The target was ribosome-associated translation inhibitor RaiA from Chitinophagaceae.

Target sequence: MKVNLKCLRFSPKEHLKEFVTEKVSKLERFDDKIISAEVTLSIQDGKHVDNKACDIRLVVPGNDLIVKKAATSFEAAILDNVETLQNLLNRKREKAVH

Starting antibody Fv, numbered sequentially along each chain: VH: EVQLVQSGAEVKKPGSSVKVSCKASGYISPSPDMNWVRQAPGQGLEWMGEITPIVGRAFYAQKFQGRVTITADKSTSTAYMELSSLRSEDTAVYYCAREQRLTSGGWVLLYWGQGTTVTVSS VL: DIQMTQSPSSLSASVGDRVTITCRISENVGKWLAWYQQKPGKAPKLLIYAASSLADGVPSRFSGSGSGTDFTLTISSLQPEDFATYYCQHSYGQAFTFGQGTKLEIK

Folding the sequences together gives this model.
């Protein structure tokens, strides 16, 4: 699975880049057919708290999965999105088994 | 290189709690997930849960939900596993283990602590 | 819940023997299967990852095969240091789930 990171109007620290790659790549453990993940990080204008936004577009065969979350940190927003995608991938797998 | 050093052996009474520490060294941030695995005498390996230290979020195996608490102190590179309401069947060796992605789809527990023996007896 | 069963649970063999251990899993886990060796009083040691890839420093007499639900660990010519307990482990989904183990004893 390829992970592409885009940060809008800021430069991420190396720790954040590594965290994105590690956590998003963990989705491989839920689906072996994932092609890529397009991750966009931004700071939402006009908010002082919970303004670290993470958007993930997971490219899979069929329809892509899109999740969006903002949190107090980018790491929290990323992890929330990954957990949502894990749940979506599990439900998709369960349907396909039947 | 990567080393995981655990706290020493413990002897506990039924109904009490135990807290095992695991200090990582030779590793740079971000701190990868830390896993806890136990092994009762003569038995197999049993995954207990994991923590993402930088967010402080843990996931637990259903069997241990409600009795186990996994925490981390990022400043000391130390993870902790606390098991409450101890019973004799909780007598085991408790391991911390660092997960690693070796290849696409090759997720493993590559680095292990030396183990902490917890004995629960009256 | 994904269930794993190793066969056999225990095995007696002689130095030089070819040994085969199997792991059967209730759901298709693709190639997300690893094998570990554990000696008494020691932490488990990784042998095989991604079903068939040999971990660094592991002797070439160890090999893994399979995909999906049925996996095999083979030791081509058993050595004295190979008497240990062997575990399969899948990493499909959230948990790291282990088989019940196969104890390999000297005959």

All structures and binding effects described here were predicted by computation, not measured.

## Mutant 1

Light-chain Gly30Ser changed a CDR-L1 residue with no steady target contact, and light-chain Gln94Arg changed a CDR-L3 residue whose backbone hydrogen-bonded to target Arg29. The mutant was predicted to bind better and became the baseline. Ser30 hydrogen-bonded to target Asp32. Arg94 kept the backbone bond and reached further across the target, packing on Phe30, forming a salt bridge with Glu83 and hydrogen-bonding to Gln86. Either edit could have supplied the gain.

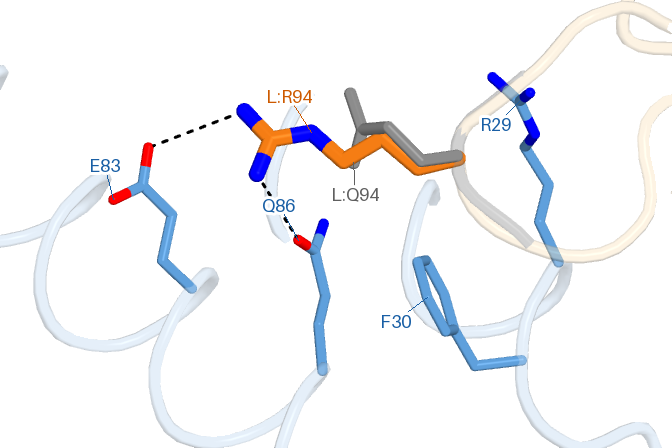
Light-chain Gln94Arg near target Arg29, Phe30, Glu83 and Gln86, with the old side chain gray, the new one orange and the target blue. Here and below, any dashes link polar atoms that lie close in one sampled model; a bond that most other predictions lack is treated as absent in the text.

## Mutant 2

Heavy-chain Arg57Lys altered a CDR-H2 residue that lay on target Leu79 and bridged Asp80 and Glu83. Light-chain Arg94Ser replaced the other partner of Glu83. Predicted affinity was far lower, and the baseline stood. Lys57 bridged only Glu83, Ser94 touched only Phe30, and two heavy-chain hydrogen bonds to target Glu28 disappeared. Arginine's long reach and broad charged tip probably suited this patch better.

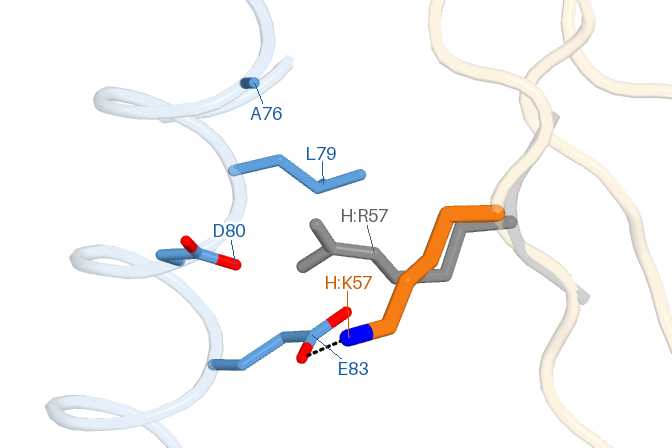
Heavy-chain Arg57Lys near target Leu79, Asp80 and Glu83.

## Mutant 3

Light-chain Ser91Glu changed a CDR-L3 residue whose backbone bonded to target Arg29, while light-chain Arg94Val shortened the side chain spanning target Phe30, Glu83 and Gln86. This was a much poorer predicted binder and was discarded. Glu91 traded the backbone bond for a salt bridge with Arg29, and Val94 only grazed the target. The new charge pair apparently could not offset those losses and the loss of two heavy-chain bonds to target Glu28.

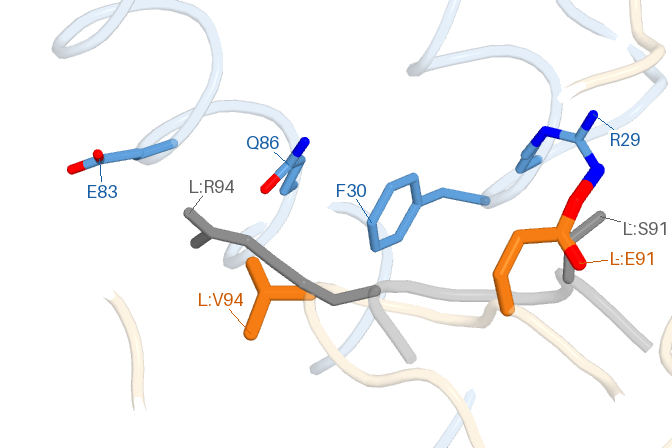
Light-chain Arg94Val and Ser91Glu near target Arg29, Phe30, Glu83 and Gln86.

## Mutant 4

Heavy-chain Gly105Glu changed a CDR-H3 residue whose backbone bonded to target Glu28. Light-chain Ser91Arg and Phe96Tyr changed two CDR-L3 contacts with target Arg29. By the model, the mutant was far less likely to bind, and it was dropped. It could not be placed reliably on the target, so no contacts could explain the result. Repulsion was plausible, since an acid had been introduced near Glu28 and an arginine near Arg29.

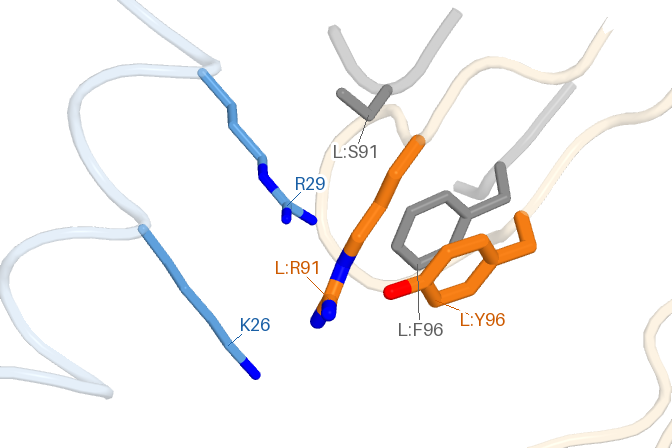
Light-chain Ser91Arg and Phe96Tyr with target Lys26 and Arg29.

## Mutant 5

Heavy-chain Thr52Asp replaced a CDR-H2 residue resting on target Phe19, Lys23 and Leu79, and heavy-chain Gly105Lys replaced the glycine bonded to target Glu28. Predicted affinity was higher, and both edits entered the baseline. Asp52 gave up Phe19 but formed a salt bridge with Lys23, whereas Lys105 merely brushed target Asp32. The added bridge was the likelier source of the gain, though neither edit was tested alone.

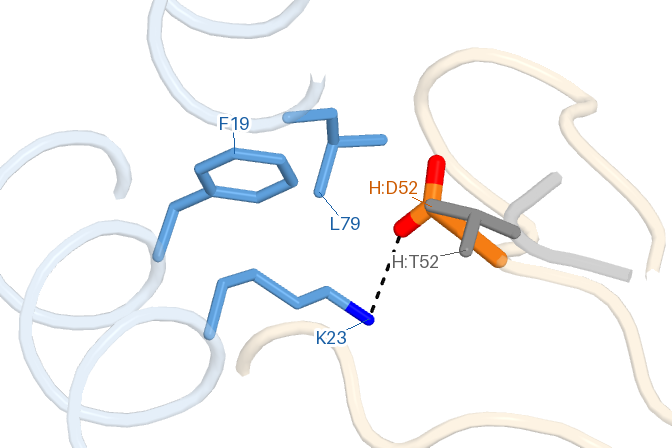
Heavy-chain Thr52Asp near target Phe19, Lys23 and Leu79.

## Mutant 6

Heavy-chain Pro30Ala changed a CDR-H1 residue that had no steady contact in the baseline. Light-chain Phe96Leu removed a ring lying against target Arg29. The pair was predicted to bind more weakly and was not kept. Ala30 skimmed target Glu18, Leu96 scarcely reached Arg29, and light-chain Ala95 lost its backbone bond to that arginine. A flat aromatic face may have supported Arg29 better than a branched side chain did.

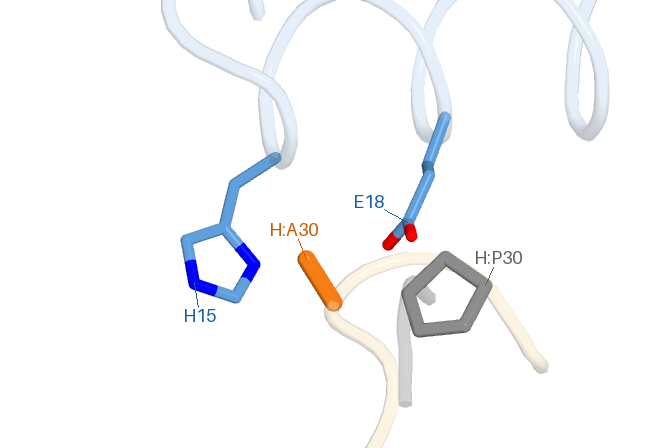
Heavy-chain Pro30Ala near target His15 and Glu18.

## Mutant 7

Heavy-chain Ser29Thr altered a CDR-H1 residue in faint contact with target Glu18. Heavy-chain Arg101His replaced a CDR-H3 residue that packed on target Ser25 and bridged Glu28. The model rated the mutant less likely to bind, leaving the baseline unchanged. Thr29 remained marginal, His101 made no salt bridge, and heavy-chain Trp107 lost its hydrogen bond to Glu28. Histidine, shorter and mostly neutral, was probably a poor partner for that acid.

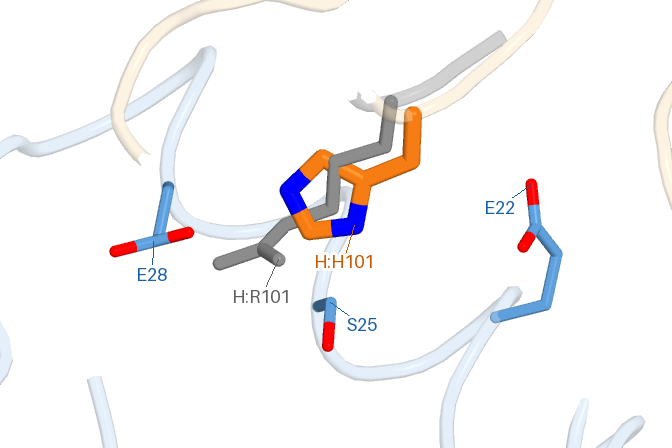
Heavy-chain Arg101His near target Glu22, Ser25 and Glu28.

## Mutant 8

Heavy-chain Val55Phe enlarged a CDR-H2 residue seated on target Glu75, Ala76 and Leu79. Light-chain Tyr92Asp replaced a CDR-L3 residue that packed on target Arg29 and Arg93 and hydrogen-bonded to the latter. The mutant was predicted to bind far worse and was set aside. Phe55 exchanged Ala76 for Phe19, while neighboring heavy-chain Asp52 and Ile54 lost packing, which suggested crowding. Asp92 bridged target Arg93 but lacked the ring's packing.

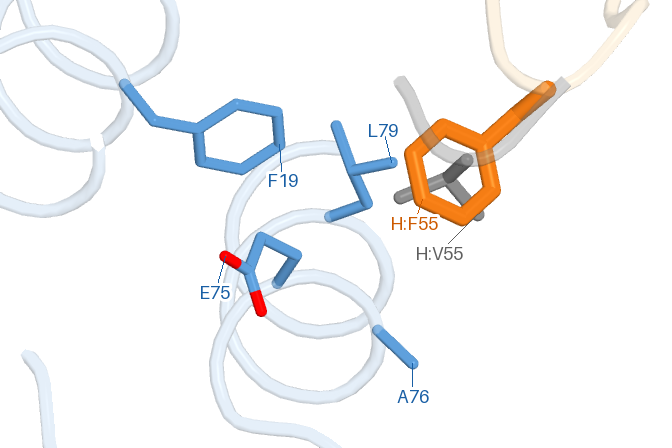
Heavy-chain Val55Phe near target Phe19, Glu75, Ala76 and Leu79.

## Mutant 9

Heavy-chain Pro32Glu changed a CDR-H1 residue packed against target Glu22, and heavy-chain Val55Tyr put another ring in place of the valine on target Glu75, Ala76 and Leu79. Predicted affinity fell sharply, so neither edit was retained. Glu32 made no lasting contact, perhaps repelled by Glu22. Tyr55 shifted from Ala76 to Phe19, and heavy-chain Asp52 again lost packing. The recurrence suggested that a ring was too bulky here.

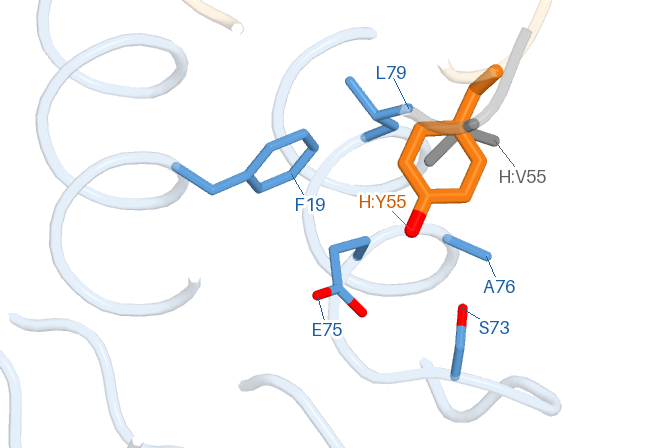
Heavy-chain Val55Tyr near target Phe19, Glu75, Ala76 and Leu79.

## Mutant 10

Heavy-chain Pro32Ser replaced the proline on target Glu22, and light-chain Trp32Asn replaced a CDR-L1 ring covering target Glu28, Arg29 and Asp32. Predicted affinity was about the same, and the baseline was kept. Ser32 hardly touched Glu22 and Asn32 had no steady contact, although heavy-chain Ser104 gained packing on Glu28. The contacts did not explain this tolerance, but neither original side chain appeared essential.

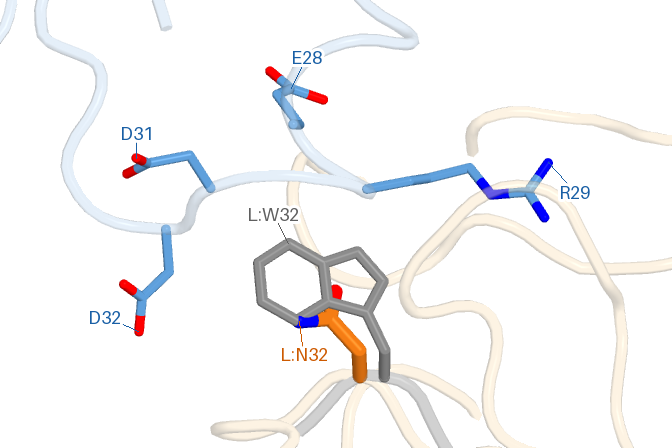
Light-chain Trp32Asn near target Glu28, Arg29, Asp31 and Asp32.

## Mutant 11

Heavy-chain Pro30Asn changed the proline that lacked a steady contact. Light-chain Arg94Asn replaced the arginine, which at this stage packed on target Phe30 and bonded to Arg29 and Gln86. The result was a poorer predicted binder that was not carried forward. Asn30 grazed target His15, and Asn94 retained only Phe30. Like serine and valine, asparagine seemed too short to match arginine's reach.

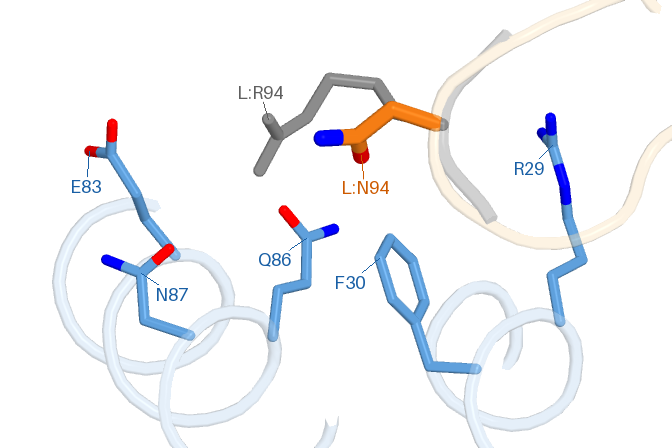
Light-chain Arg94Asn near target Arg29, Phe30, Glu83, Gln86 and Asn87.

## Mutant 12

Heavy-chain Asp52Gly removed the acid paired with target Lys23. Heavy-chain Glu99Asn neutralized a CDR-H3 residue that bridged target Lys26 but also lay near the like-charged Glu22. The mutant was predicted to bind much more weakly and was discarded. Both new residues made only faint contact, and nearby heavy-chain contacts were also lost. The two lysine bridges probably mattered more than any relief of repulsion from Glu22.

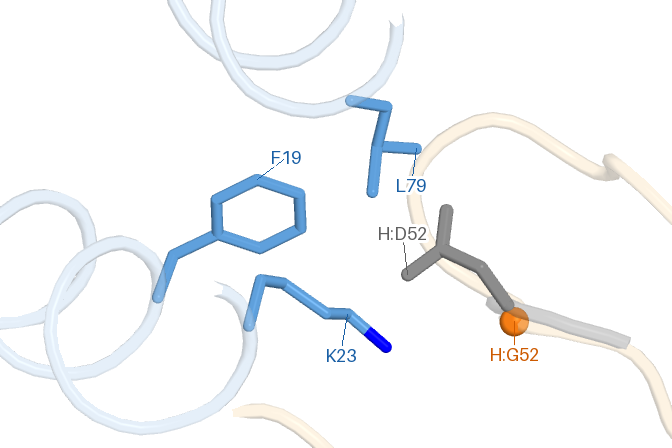
Heavy-chain Asp52Gly near target Phe19, Lys23 and Leu79.

## Mutant 13

Heavy-chain Ser29Lys changed the serine skimming target Glu18, and light-chain Trp32Arg replaced the ring over target Glu28, Arg29 and Asp32. Light-chain Gly93Leu added a side chain where the CDR-L3 backbone bonded to Arg29. Predicted to bind more tightly, this mutant became the baseline.

Lys29 had no steady contact. Arg32 packed on Arg29, bonded to the Glu28 backbone and bridged Asp32, which heavy-chain Lys105 now bridged too. Leu93 preserved the backbone bonds and added packing on target Phe30 and Arg93. Charge pairing and extra nonpolar contact likely helped, but their shares could not be separated.

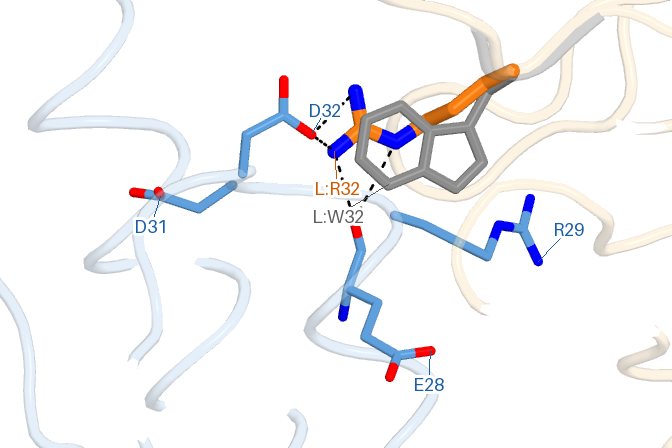
Light-chain Trp32Arg near target Glu28, Arg29, Asp31 and Asp32.

## Mutant 14

Heavy-chain Glu50Asp shortened a CDR-H2 acid that bridged target Lys26. In CDR-H3, heavy-chain Arg101Glu and Ser104Asp replaced residues that respectively bridged and packed on target Glu28. By the model, binding became far less likely, and the baseline stood. Asp50 switched to target Arg29, Glu101 sat close to Glu28, and Asp104 made only glancing contact. Turning attraction to Glu28 into repulsion probably contributed, and heavy-chain Trp107 also lost its bond there.

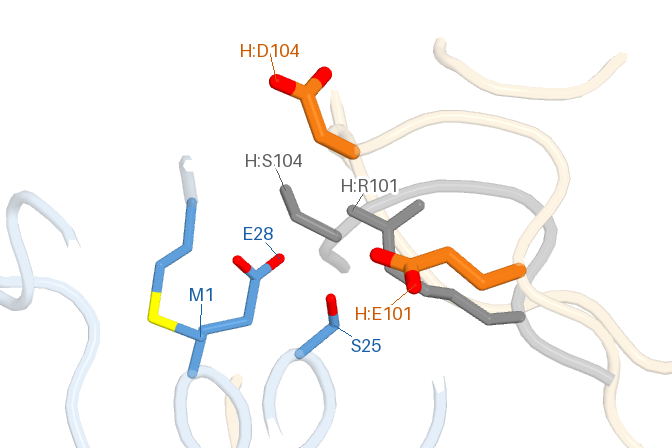
Heavy-chain Arg101Glu and Ser104Asp near target Met1, Ser25 and Glu28.

## Mutant 15

Heavy-chain Asp33Gln neutralized a CDR-H1 acid bridging target Lys23 and Lys26. Light-chain Arg32Gly removed the side chain engaging target Glu28, Arg29 and Asp32. Predicted affinity was much lower, and the edits were dropped. Gln33 made only a hydrogen bond to Lys26, and Gly32 had no stable contact. Since a contact-free asparagine had earlier been tolerated at light-chain position 32, losing Asp33 may have been the larger cost.

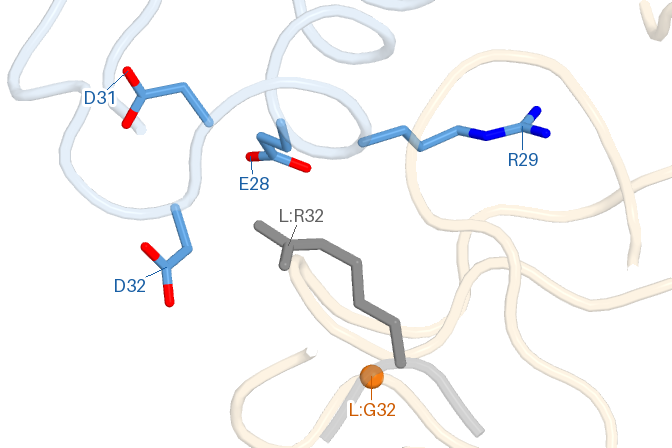
Light-chain Arg32Gly near target Glu28, Arg29, Asp31 and Asp32.

## Mutant 16

Heavy-chain Arg57Lys again replaced the partner of target Asp80 and Glu83. Light-chain Leu93Ser and Arg94Val changed residues that both packed on target Phe30, with the leucine also touching Arg93 and the arginine now bonding to Asn87. The mutant was predicted to bind worse and was not kept. Lys57 held both salt bridges this time, but Ser93 lost target Arg93 and Val94 kept only its backbone bond to Arg29. The smaller light-chain side chains were therefore the likelier cause.

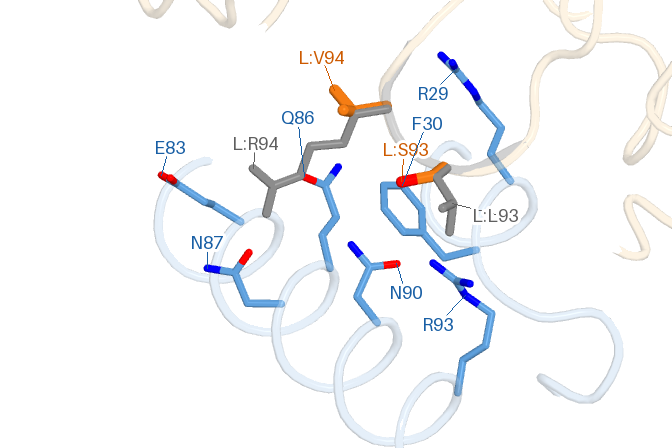
Light-chain Leu93Ser and Arg94Val near target Arg29, Phe30, Asn87 and Arg93.

## Mutant 17

Heavy-chain Ile54Phe enlarged a CDR-H2 residue on target Phe19 and Glu75, and heavy-chain Arg57Tyr replaced the arginine bridging Asp80 and Glu83. Light-chain Tyr92His altered the ring on target Phe30 and Arg93. This far poorer predicted binder did not replace the baseline. Phe54 added contact with target His15, but Tyr57 offered a hydrogen bond to Asp80 in place of the salt bridges, and His92 touched the target only lightly. The lost charge pairing and tyrosine packing probably outweighed the added contact.

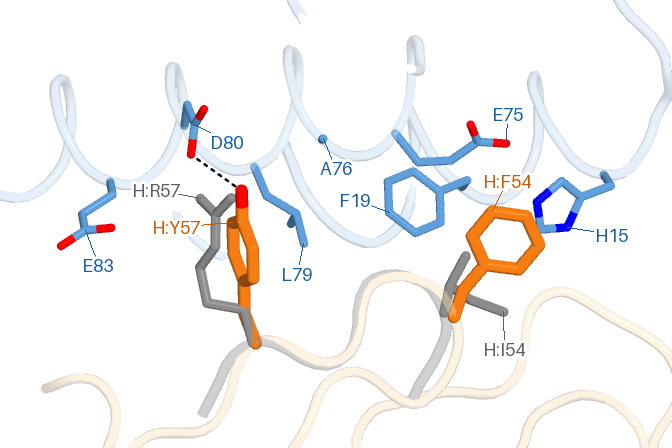
Heavy-chain Arg57Tyr and Ile54Phe near target His15, Phe19, Glu75, Leu79, Asp80 and Glu83.

## Final design and target preferences

Mutant 13 was the best design, with a confidently modelled interface and far higher predicted affinity than the start. It carried heavy-chain Ser29Lys, Thr52Asp and Gly105Lys, and light-chain Gly30Ser, Trp32Arg, Gly93Leu and Gln94Arg.

Final sequence: VH: EVQLVQSGAEVKKPGSSVKVSCKASGYIKPSPDMNWVRQAPGQGLEWMGEIDPIVGRAFYAQKFQGRVTITADKSTSTAYMELSSLRSEDTAVYYCAREQRLTSKGWVLLYWGQGTTVTVSS VL: DIQMTQSPSSLSASVGDRVTITCRISENVSKRLAWYQQKPGKAPKLLIYAASSLADGVPSRFSGSGSGTDFTLTISSLQPEDFATYYCQHSYLRAFTFGQGTKLEIK

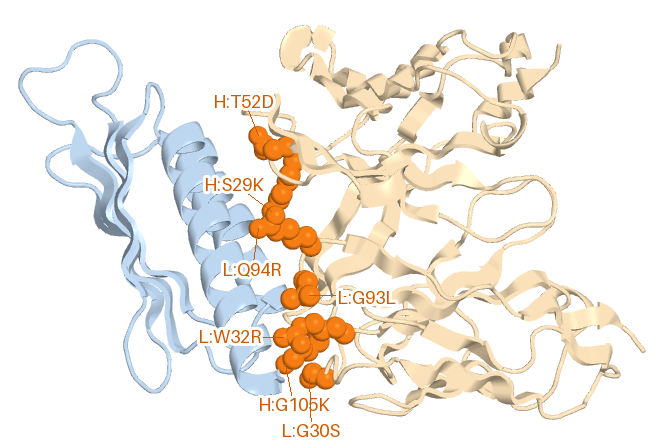
The final complex, with the target pale blue, the binder pale orange and side chains that differ from the start shown as orange spheres.

Although no edit was tested alone, the predictions favored matching charges along the target's helices and adjoining loop. Heavy-chain acids at 33, 50, 52 and 99 met target Lys23 and Lys26. Basic side chains suited heavy-chain 57 against Asp80 and Glu83, heavy-chain 101 against Glu28, and heavy-chain 105 and light-chain 32 against Asp32.

They also favored holding target Arg29 with CDR-L3 backbone bonds and the rings of light-chain Phe96 and heavy-chain Trp107. Light-chain Tyr92, Leu93 and a long Arg94 covered the region around target Phe30 and Arg93, while heavy-chain Ile54 and a compact Val55 fitted the patch from Phe19 to Leu79. The predictions disfavored mutants with acids facing Glu28, rings at heavy-chain 55, charges at light-chain 91, shorter side chains at light-chain 94, or neutral replacements for the heavy-chain salt bridges.